The binder covered a helical surface on a DUF1311 domain-containing protein from Bradyrhizobium, where leucines and aromatic rings lay among charged and polar side chains.

Target sequence: MLVLGTSAVRAQQSAEFDACMAKAEGVSTKMLDCGKAEIGKWDTRLNTAYQAVLASSKGEAHAQLLGEQRAWLKHHLSETHRLAADPNNGSVAFLDSQAFELKDIADRTLVLEKRAQGSR

The starting 70-residue minibinder: ESLFELLLEQLSKYNNINILSNAVKEIAEEASKEELREYIEKFKEVGKKNPKVAPQIKKFIKILEEAIKE

Computed backbone of the complex, before any changes:
């Protein structure tokens, strides 16, 4: 499948996701299923990384991490909702929302994983 | 929109995702007991309307109920 290069720059594209998207052949519901599965994998990684940084943080760094994650979570859900609710895009709105969702969770995960490595 | 309303919009997309359970925990820490009671009632309404999400909603209600006890 040809993915537009500028929108597909990702550090952690899984082979399973790429194979799933190829099999979807542009069918929106099948593509949404692929993204949902990939988001589930990142959700597990995100939570693992967050708990690791949380466990090693103390004092003001701990409080700051809690606040940062809360703000990220609110923005993540708010933007996901906004993109999905676009009345002018139909099923494209859901795909746009999921693309944001996948990128946003992956980006946050990588940030937290780097912080977890640096705190050792 | 409130974090609770944003969470409701995402319920049908996922079964057992940490993002949603973490959002419920944040609500439990920030909301007043009066708001928590309102949220519990709204969760019950959504669960009746959408049986697919009812098991996840039971978990969220339990989190909010524990917060009220404190």
């Amino acid at each position: 499948m040809l993915v537009l290069g500028t929108s597909a720059v990702r550090a952690q594209q899984s082979a399973e996701f790429d194979a799933c998207m190829a099999k979807a052949e542009g069918v929106s519901t099948k593509m949404l299923d692929c993204g949902k599965a990939e988001i589930g994998k990142w959700d597990t990684r995100l939570n693992t990384a967050y708990q690791a940084v949380l466990a090693s943080s103390k004092g003001e760094a701990h409080a700051q991490l809690l606040g940062e994650q809360r703000a990220w979570l609110k923005h993540h859900l708010s933007e996901t909702h906004r993109l999905a609710a676009d009345p002018n895009n139909g099923s494209v709105a859901f795909l746009d929302s999921q693309a944001f969702e996948l990128k946003d969770i992956a980006d946050r995960t990588l940030v937290l994983e780097k912080r977890a490595q640096g705190s050792r | 929109e409130s974090l609770f309303e944003l969470l409701l919009e995402q319920l049908s997309k996922y079964n057992n995702i940490n993002i949603l359970s973490n959002a419920v925990k944040e609500i439990a820490e920030e909301a007043s007991k009066e708001e928590l009671r309102e949220y519990i009632e709204k969760f019950k309404e959504v669960g009746k309307k959408n049986p697919k999400v009812a098991p996840q909603i039971k978990k969220f209600i339990k989190i909010l109920e524990e917060a009220i006890k404190e």

All structures and changes in binding here came from computation, and none was checked by experiment.

Below, residues numbered up to 30 are the binder's and those from 36 upward are the target's. At the start, the binder's first helix lay along Leu77 and His81 and reached Glu101. A loop led past Asp43 into the second helix, which extended to Arg70. Each trial modified the working design, meaning the best so far, and was compared with it.

Trial 1 changed leucine 6 to phenylalanine and isoleucine 19 to valine, and this form was predicted to perform far worse than the starting design. Phe6, in the first helix, kept Leu77 and His81 but lost Ser78. The shorter Val19, in the second, traded His76 and Ile105 for Trp72 and Leu77. Both polar links to Glu101 also broke, suggesting a disturbance beyond the swapped sites.

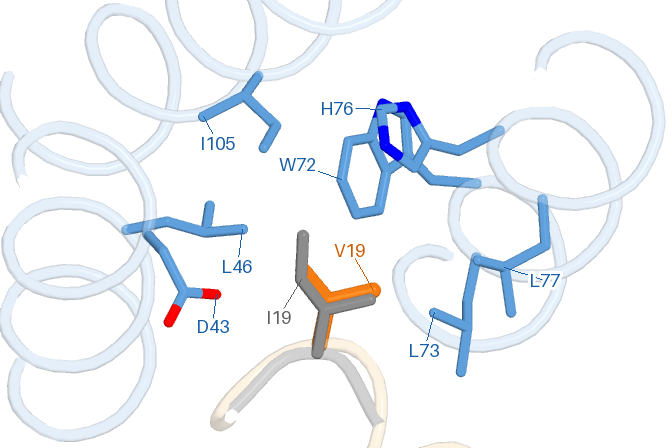
Isoleucine 19 to valine near target Asp43, Trp72 and His76, with the old side chain gray, the new one orange and target residues blue. The close-ups each come from a single predicted structure, whose polar contacts are dashed; the text counts only contacts that most of the models share.

Trial 2 took glutamate 9 to isoleucine, isoleucine 17 to valine and glutamate 26 to arginine. The computed outlook was strongly negative. Ile9 still touched His81, but Val17 in the loop lost Asp43 and the binder shifted. Arg26, in the second helix, gave up a salt bridge to Arg70 and lay against Leu73, plausibly because like charges repelled.

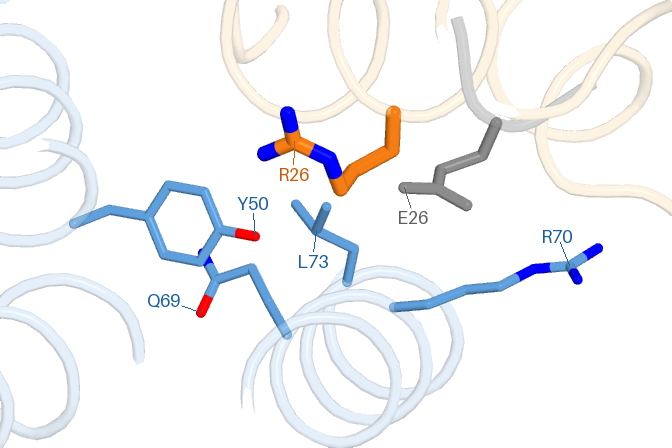
Glutamate 26 to arginine, with target Arg70 and Leu73.

For trial 3, isoleucine 17 to phenylalanine, asparagine 18 to aspartate and alanine 23 to serine, the takeaway was that predicted binding deteriorated sharply. No reliable bound arrangement emerged. Asn18, at the start of the second helix, had hydrogen-bonded to Asp43, so placing another acid there was one possible cause.

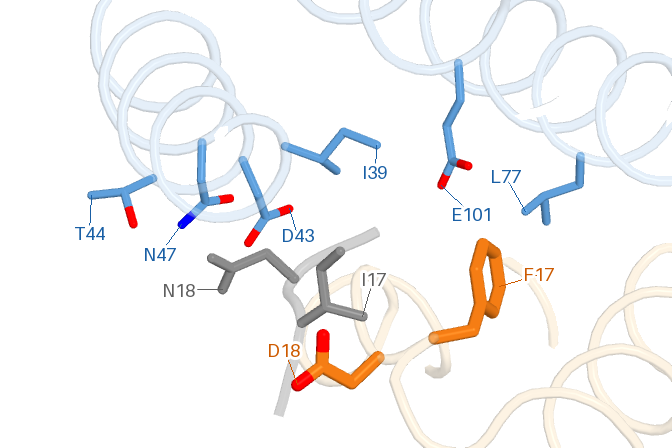
Asparagine 18 to aspartate and isoleucine 17 to phenylalanine, laid onto the earlier pose near target Asp43 and Asn47.

Trial 4 combined glutamate 1 to methionine, isoleucine 19 to lysine and leucine 20 to glutamine, and its affinity was estimated to be far lower. Again the binder's placement was uncertain. Glu1 and Leu20 had only grazed the target, whereas Ile19 had nestled against His76 and Ile105, where a charge would probably be costly to bury.

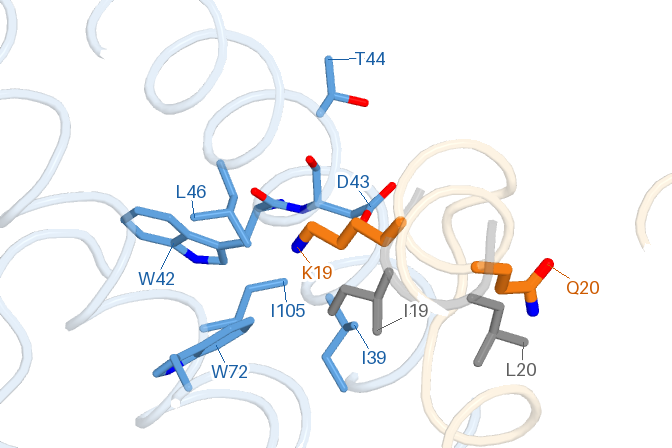
Isoleucine 19 to lysine and leucine 20 to glutamine, overlaid on the earlier pose by target Asp43, Trp72 and Ile105.

Trial 5 made lysine 13 to phenylalanine, isoleucine 17 to glycine and leucine 20 to isoleucine. According to the prediction, it bound much worse. Phe13, in the first helix, found Phe94 but could not replace lysine's salt bridge to Glu101. Gly17 had no side chain to lay on Asp43, while position 20 remained marginal.

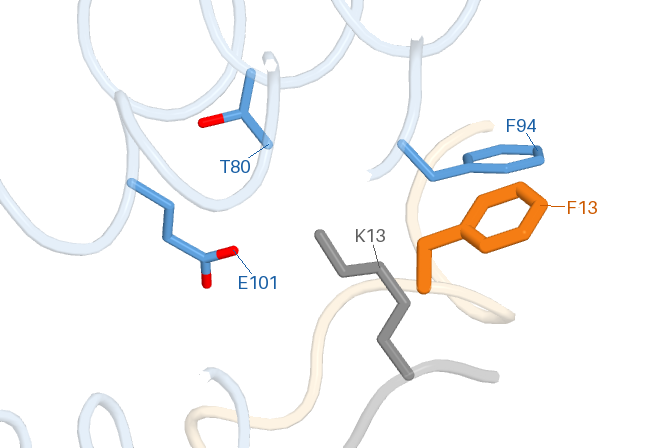
Lysine 13 to phenylalanine, with target Phe94 and Glu101.

Trial 6, glutamine 10 to phenylalanine with lysine 13 to valine, was predicted to perform far worse against the target. It gave no trustworthy complex to inspect. Both swaps put nonpolar groups where polar ones had faced Glu101, which may have left that acid poorly partnered.

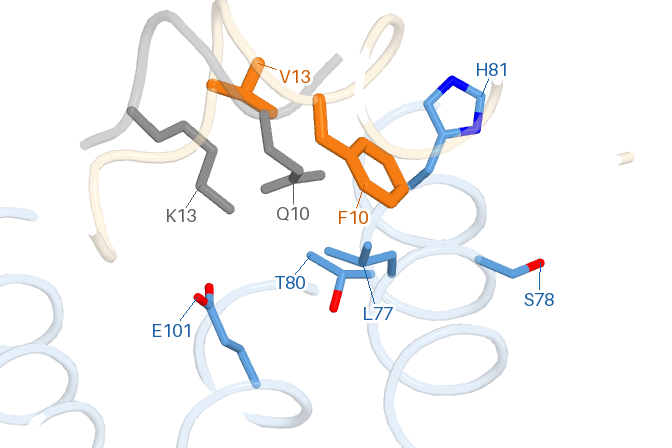
Glutamine 10 to phenylalanine and lysine 13 to valine, with target Thr80, His81 and Glu101.

Trial 7 brought glutamine 10 to arginine, asparagine 22 to methionine and glutamate 26 to phenylalanine, and the computed outlook was positive. Gln10 and Asn22 had hardly reached the target. Now Arg10 lay on Leu77 and formed a salt bridge with Glu101, while Met22 met Leu46, Asn47 and Tyr50. Phe26 exchanged a salt bridge for packing across Leu66, Gln69, Arg70 and Leu73. Covering this largely nonpolar patch probably helped, though the three contributions could not be separated. This became the working design.

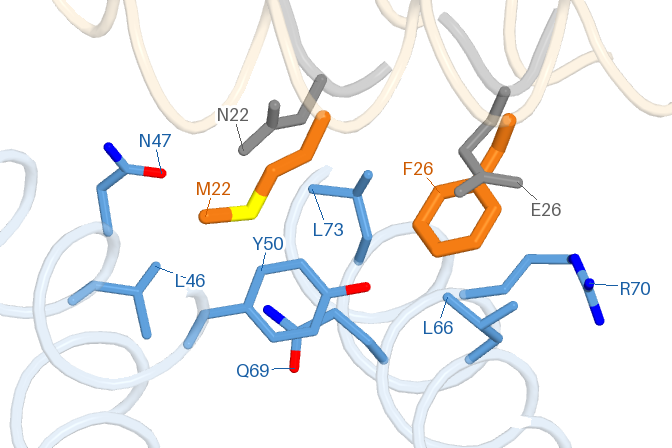
Glutamate 26 to phenylalanine and asparagine 22 to methionine, by target Tyr50, Leu66, Arg70 and Leu73.

With leucine 6 to histidine and isoleucine 19 to valine in trial 8, modelled binding deteriorated. The more polar His6 lost leucine's hold on Leu77 and Ser78. Val19 kept its backbone hydrogen bond to Asp43 but gave up Leu46 and Leu73 while gaining Trp72. The salt bridge from Arg10 also disappeared.

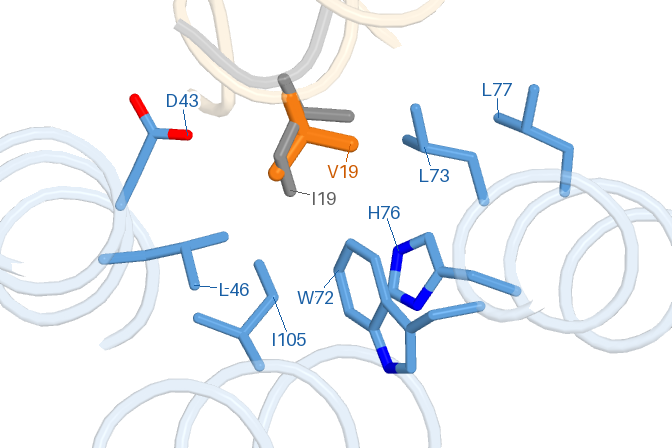
Isoleucine 19 to valine among target Leu46, Trp72, Leu73 and Ile105.

Trial 9 changed glutamate 1 to aspartate and glutamate 30 to glycine, and estimated affinity stayed close to the working design's. The binder's first residue only brushed Lys74 either way. Gly30 lost the salt bridge to Arg70, suggesting that this pairing at the interface's edge added little. Neither swap was kept.

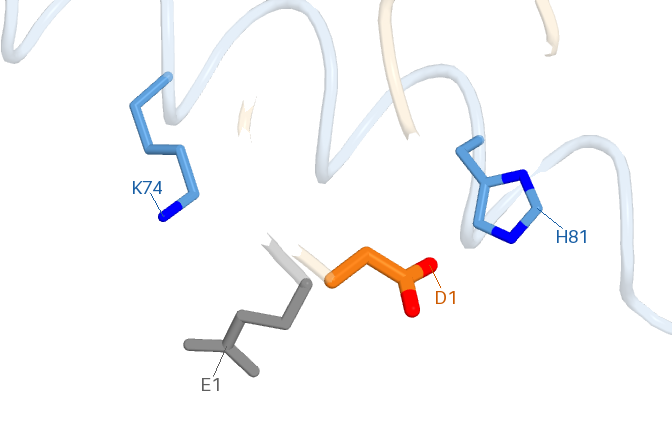
Glutamate 1 to aspartate, with target Lys74 and His81.

Trial 10 paired isoleucine 19 to leucine with phenylalanine 26 to glutamate, and was predicted to bind worse. Leu19 lost Ile105 but remained well surrounded, adding Trp72, His76 and Leu77. Glu26 touched only Arg70, so the loss of the ring's broad packing was the likelier cause.

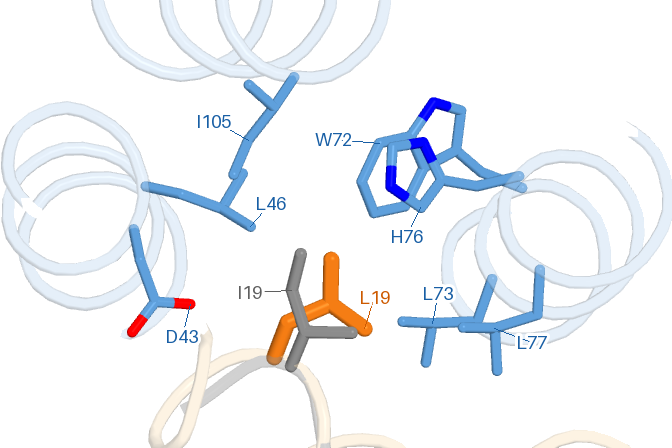
Isoleucine 19 to leucine, with target Trp72, His76, Leu77 and Ile105.

Trial 11 altered the loop, asparagine 16 to glycine and isoleucine 17 to tyrosine, and this form was predicted to outperform the working design. Ile17 had by then been only skimming Asp43. Tyr17 lay over Gly40 and Asp43 and hydrogen-bonded to the backbone of Lys36. Glycine's lack of a side chain makes a natural landing place for a ring, which may explain the fit at Gly40. Gly16 gave up a hydrogen bond to Glu101 but perhaps eased the turn, while Arg10 moved from Glu101 to Thr80. Both swaps were carried forward.

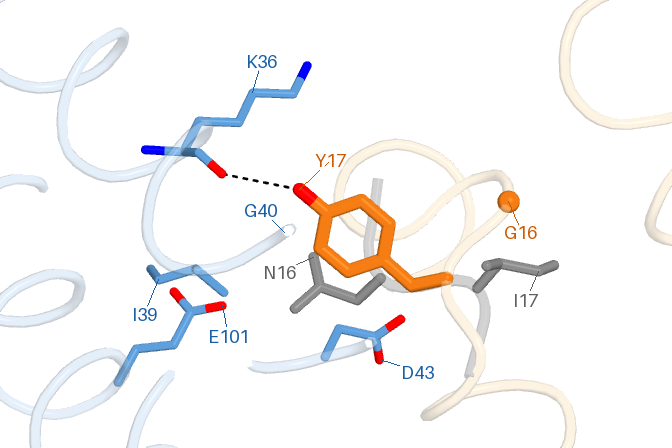
Isoleucine 17 to tyrosine and asparagine 16 to glycine, near target Lys36, Gly40, Asp43 and Glu101.

For trial 12, isoleucine 19 to methionine, alanine 23 to glutamate and phenylalanine 26 to methionine, the computed outlook was very poor. The binder shifted, and Met19 lost all stable contact, including the backbone bond to Asp43. Met26 no longer reached Leu66 or Leu73. Glu23 put a charge against Leu73 and Leu77, probably a poor replacement for a small nonpolar alanine.

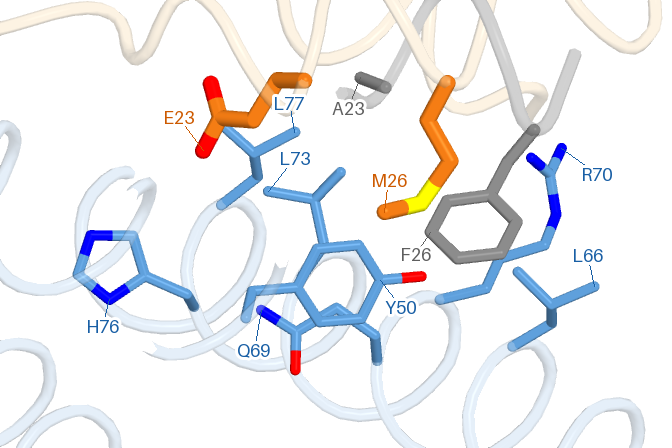
Phenylalanine 26 to methionine and alanine 23 to glutamate, by target Arg70, Leu73 and Leu77.

Trial 13 tried tyrosine 17 to proline and phenylalanine 26 to glutamate, and the upshot was weaker predicted binding. Pro17 lost the Lys36 hydrogen bond and the packing on Gly40. Glu26 did form a salt bridge with Arg70, but that apparently could not make up for removing both rings.

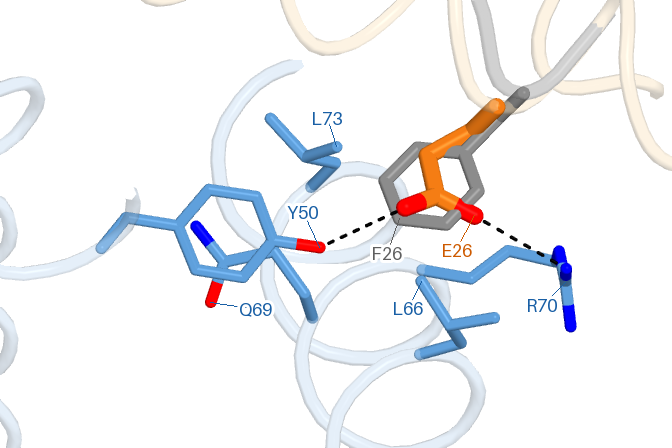
Phenylalanine 26 to glutamate, with target Leu66, Arg70 and Leu73.

In trial 14, glutamate 1 to phenylalanine with phenylalanine 26 to lysine, estimated affinity fell far below the working design's. Phe1 touched His81 in place of a backbone hydrogen bond to Lys74. Lys26 retained only Arg70, so it probably combined lost packing with charge repulsion.

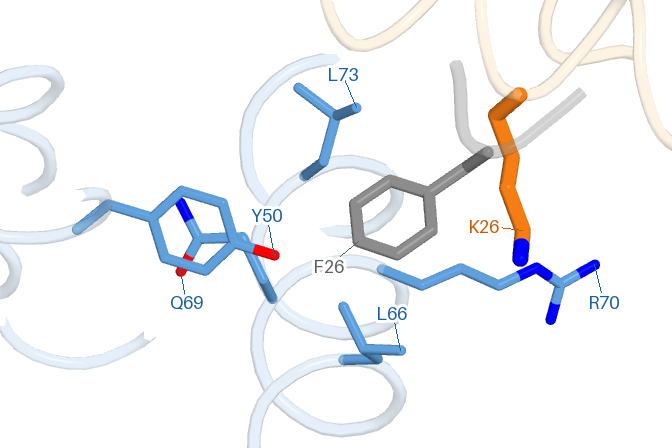
Phenylalanine 26 to lysine beside target Gln69, Arg70 and Leu73.

Trial 15 made arginine 10 to serine, asparagine 18 to histidine and phenylalanine 26 to tyrosine. By the prediction, it bound less well. Ser10 was too short to keep Thr80 and His81. His18 preserved the backbone bond to Asp43 and a hydrogen bond to Asn47, but lost the other bond to Asp43. Tyr26 gained a hydrogen bond to Tyr50 and lost Leu66. Any of the three could have contributed.

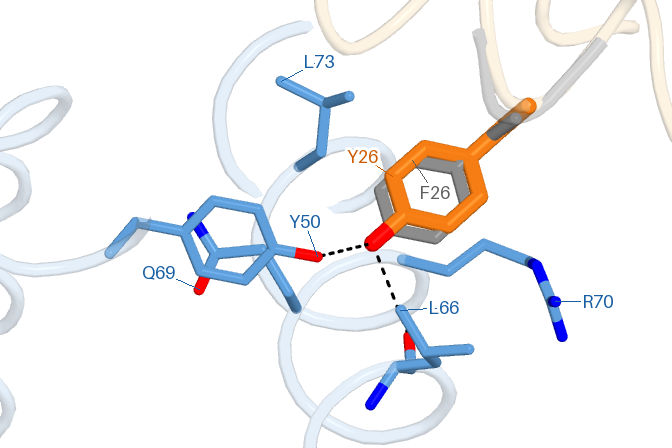
Phenylalanine 26 to tyrosine, with target Tyr50, Leu66 and Arg70.

Trial 16 changed glutamate 9 to asparagine and tyrosine 14 to leucine, both in the first helix, and was predicted to perform better against the target. Asn9 touched His81 as glutamate had, and Leu14 surrendered tyrosine's hydrogen bond to Glu101 and most of its packing, so these contacts did not explain the gain. Possibly the smaller side chain made room for Arg10, which regained Leu77 and its salt bridge to Glu101 as Lys13 lost its own. This variant took over as the working design.

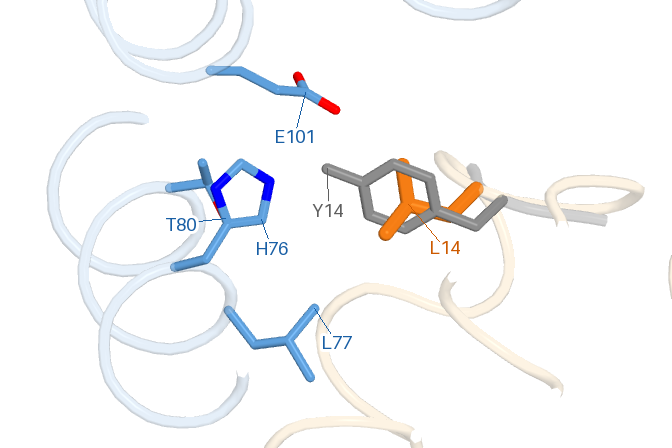
Tyrosine 14 to leucine near target Leu77 and Glu101.

Trial 17, leucine 6 to tyrosine with tyrosine 17 to alanine, had a strongly negative computed outlook. Tyr6 kept Leu77 and Ser78 but lost Lys74, and nearby Arg10 let go of Thr80 and His81. Ala17 was too small to cover Ile39 and Gly40 and could not reach the Lys36 backbone.

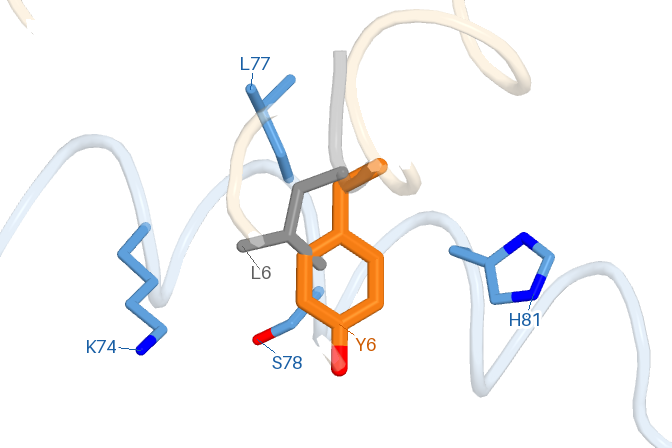
Leucine 6 to tyrosine, with target Lys74, Leu77 and Ser78.

With leucine 6 to glutamate and isoleucine 19 to histidine in trial 18, predicted binding deteriorated greatly. Glu6 stayed on Lys74 and Leu77 but lost Ser78. His19 left Trp72, Leu73 and His76 for Lys36 and Ile39 as the binder shifted, and the neighboring bonds from Tyr17 to Lys36 and from the Asn18 backbone to Asp43 broke. A polar ring seemed ill suited to isoleucine's pocket.

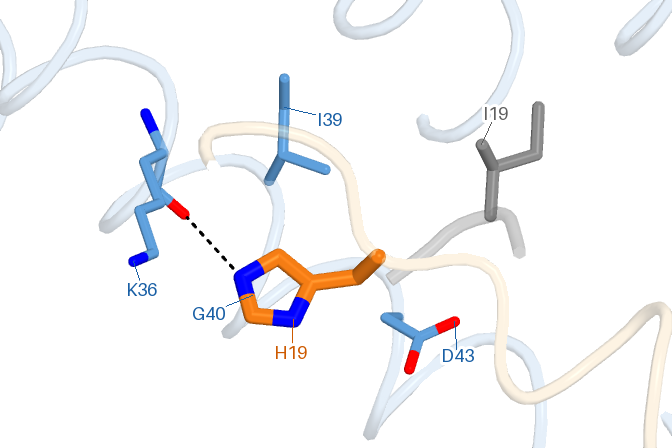
Isoleucine 19 to histidine near target Lys36 and Ile39, with the old binder laid onto the new pose.

The best design overall came from trial 16, with a confidently modelled interface and far better predicted binding than the start. It carried Asn9, Arg10, Leu14, Gly16, Tyr17, Met22 and Phe26.

Its sequence: ESLFELLLNRLSKLNGYNILSMAVKFIAEEASKEELREYIEKFKEVGKKNPKVAPQIKKFIKILEEAIKE

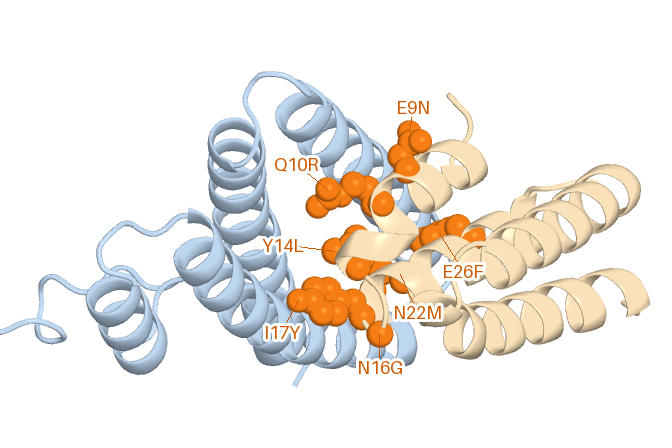
The whole final complex, with the target pale blue, the binder pale orange and side chains that differ from the start as orange spheres.

Since swaps always came in groups, the preferences at single positions remain inferences. In the binder's second helix, the predictions favored Asn18 and Ile19 hydrogen-bonding to the target's Asp43, with the isoleucine tucked against Trp72, Leu73 and His76. They also favored nonpolar cover for the patch around Tyr50, Leu66 and Leu73, supplied by Met22 and Phe26. In the loop, they favored a tyrosine at 17 lying over Gly40 and reaching the Lys36 backbone. In the first helix, they favored Leu6 on Leu77 and a long, positive side chain at 10 spanning Thr80, His81 and Glu101.

They argued against charges at 26, small side chains at 17, an acid at 18, and polar or charged groups at 19. No variant that replaced Leu6 or Ile19, or made position 13 nonpolar, was predicted to improve. The salt bridge from Glu30 to the target's Arg70 appeared dispensable.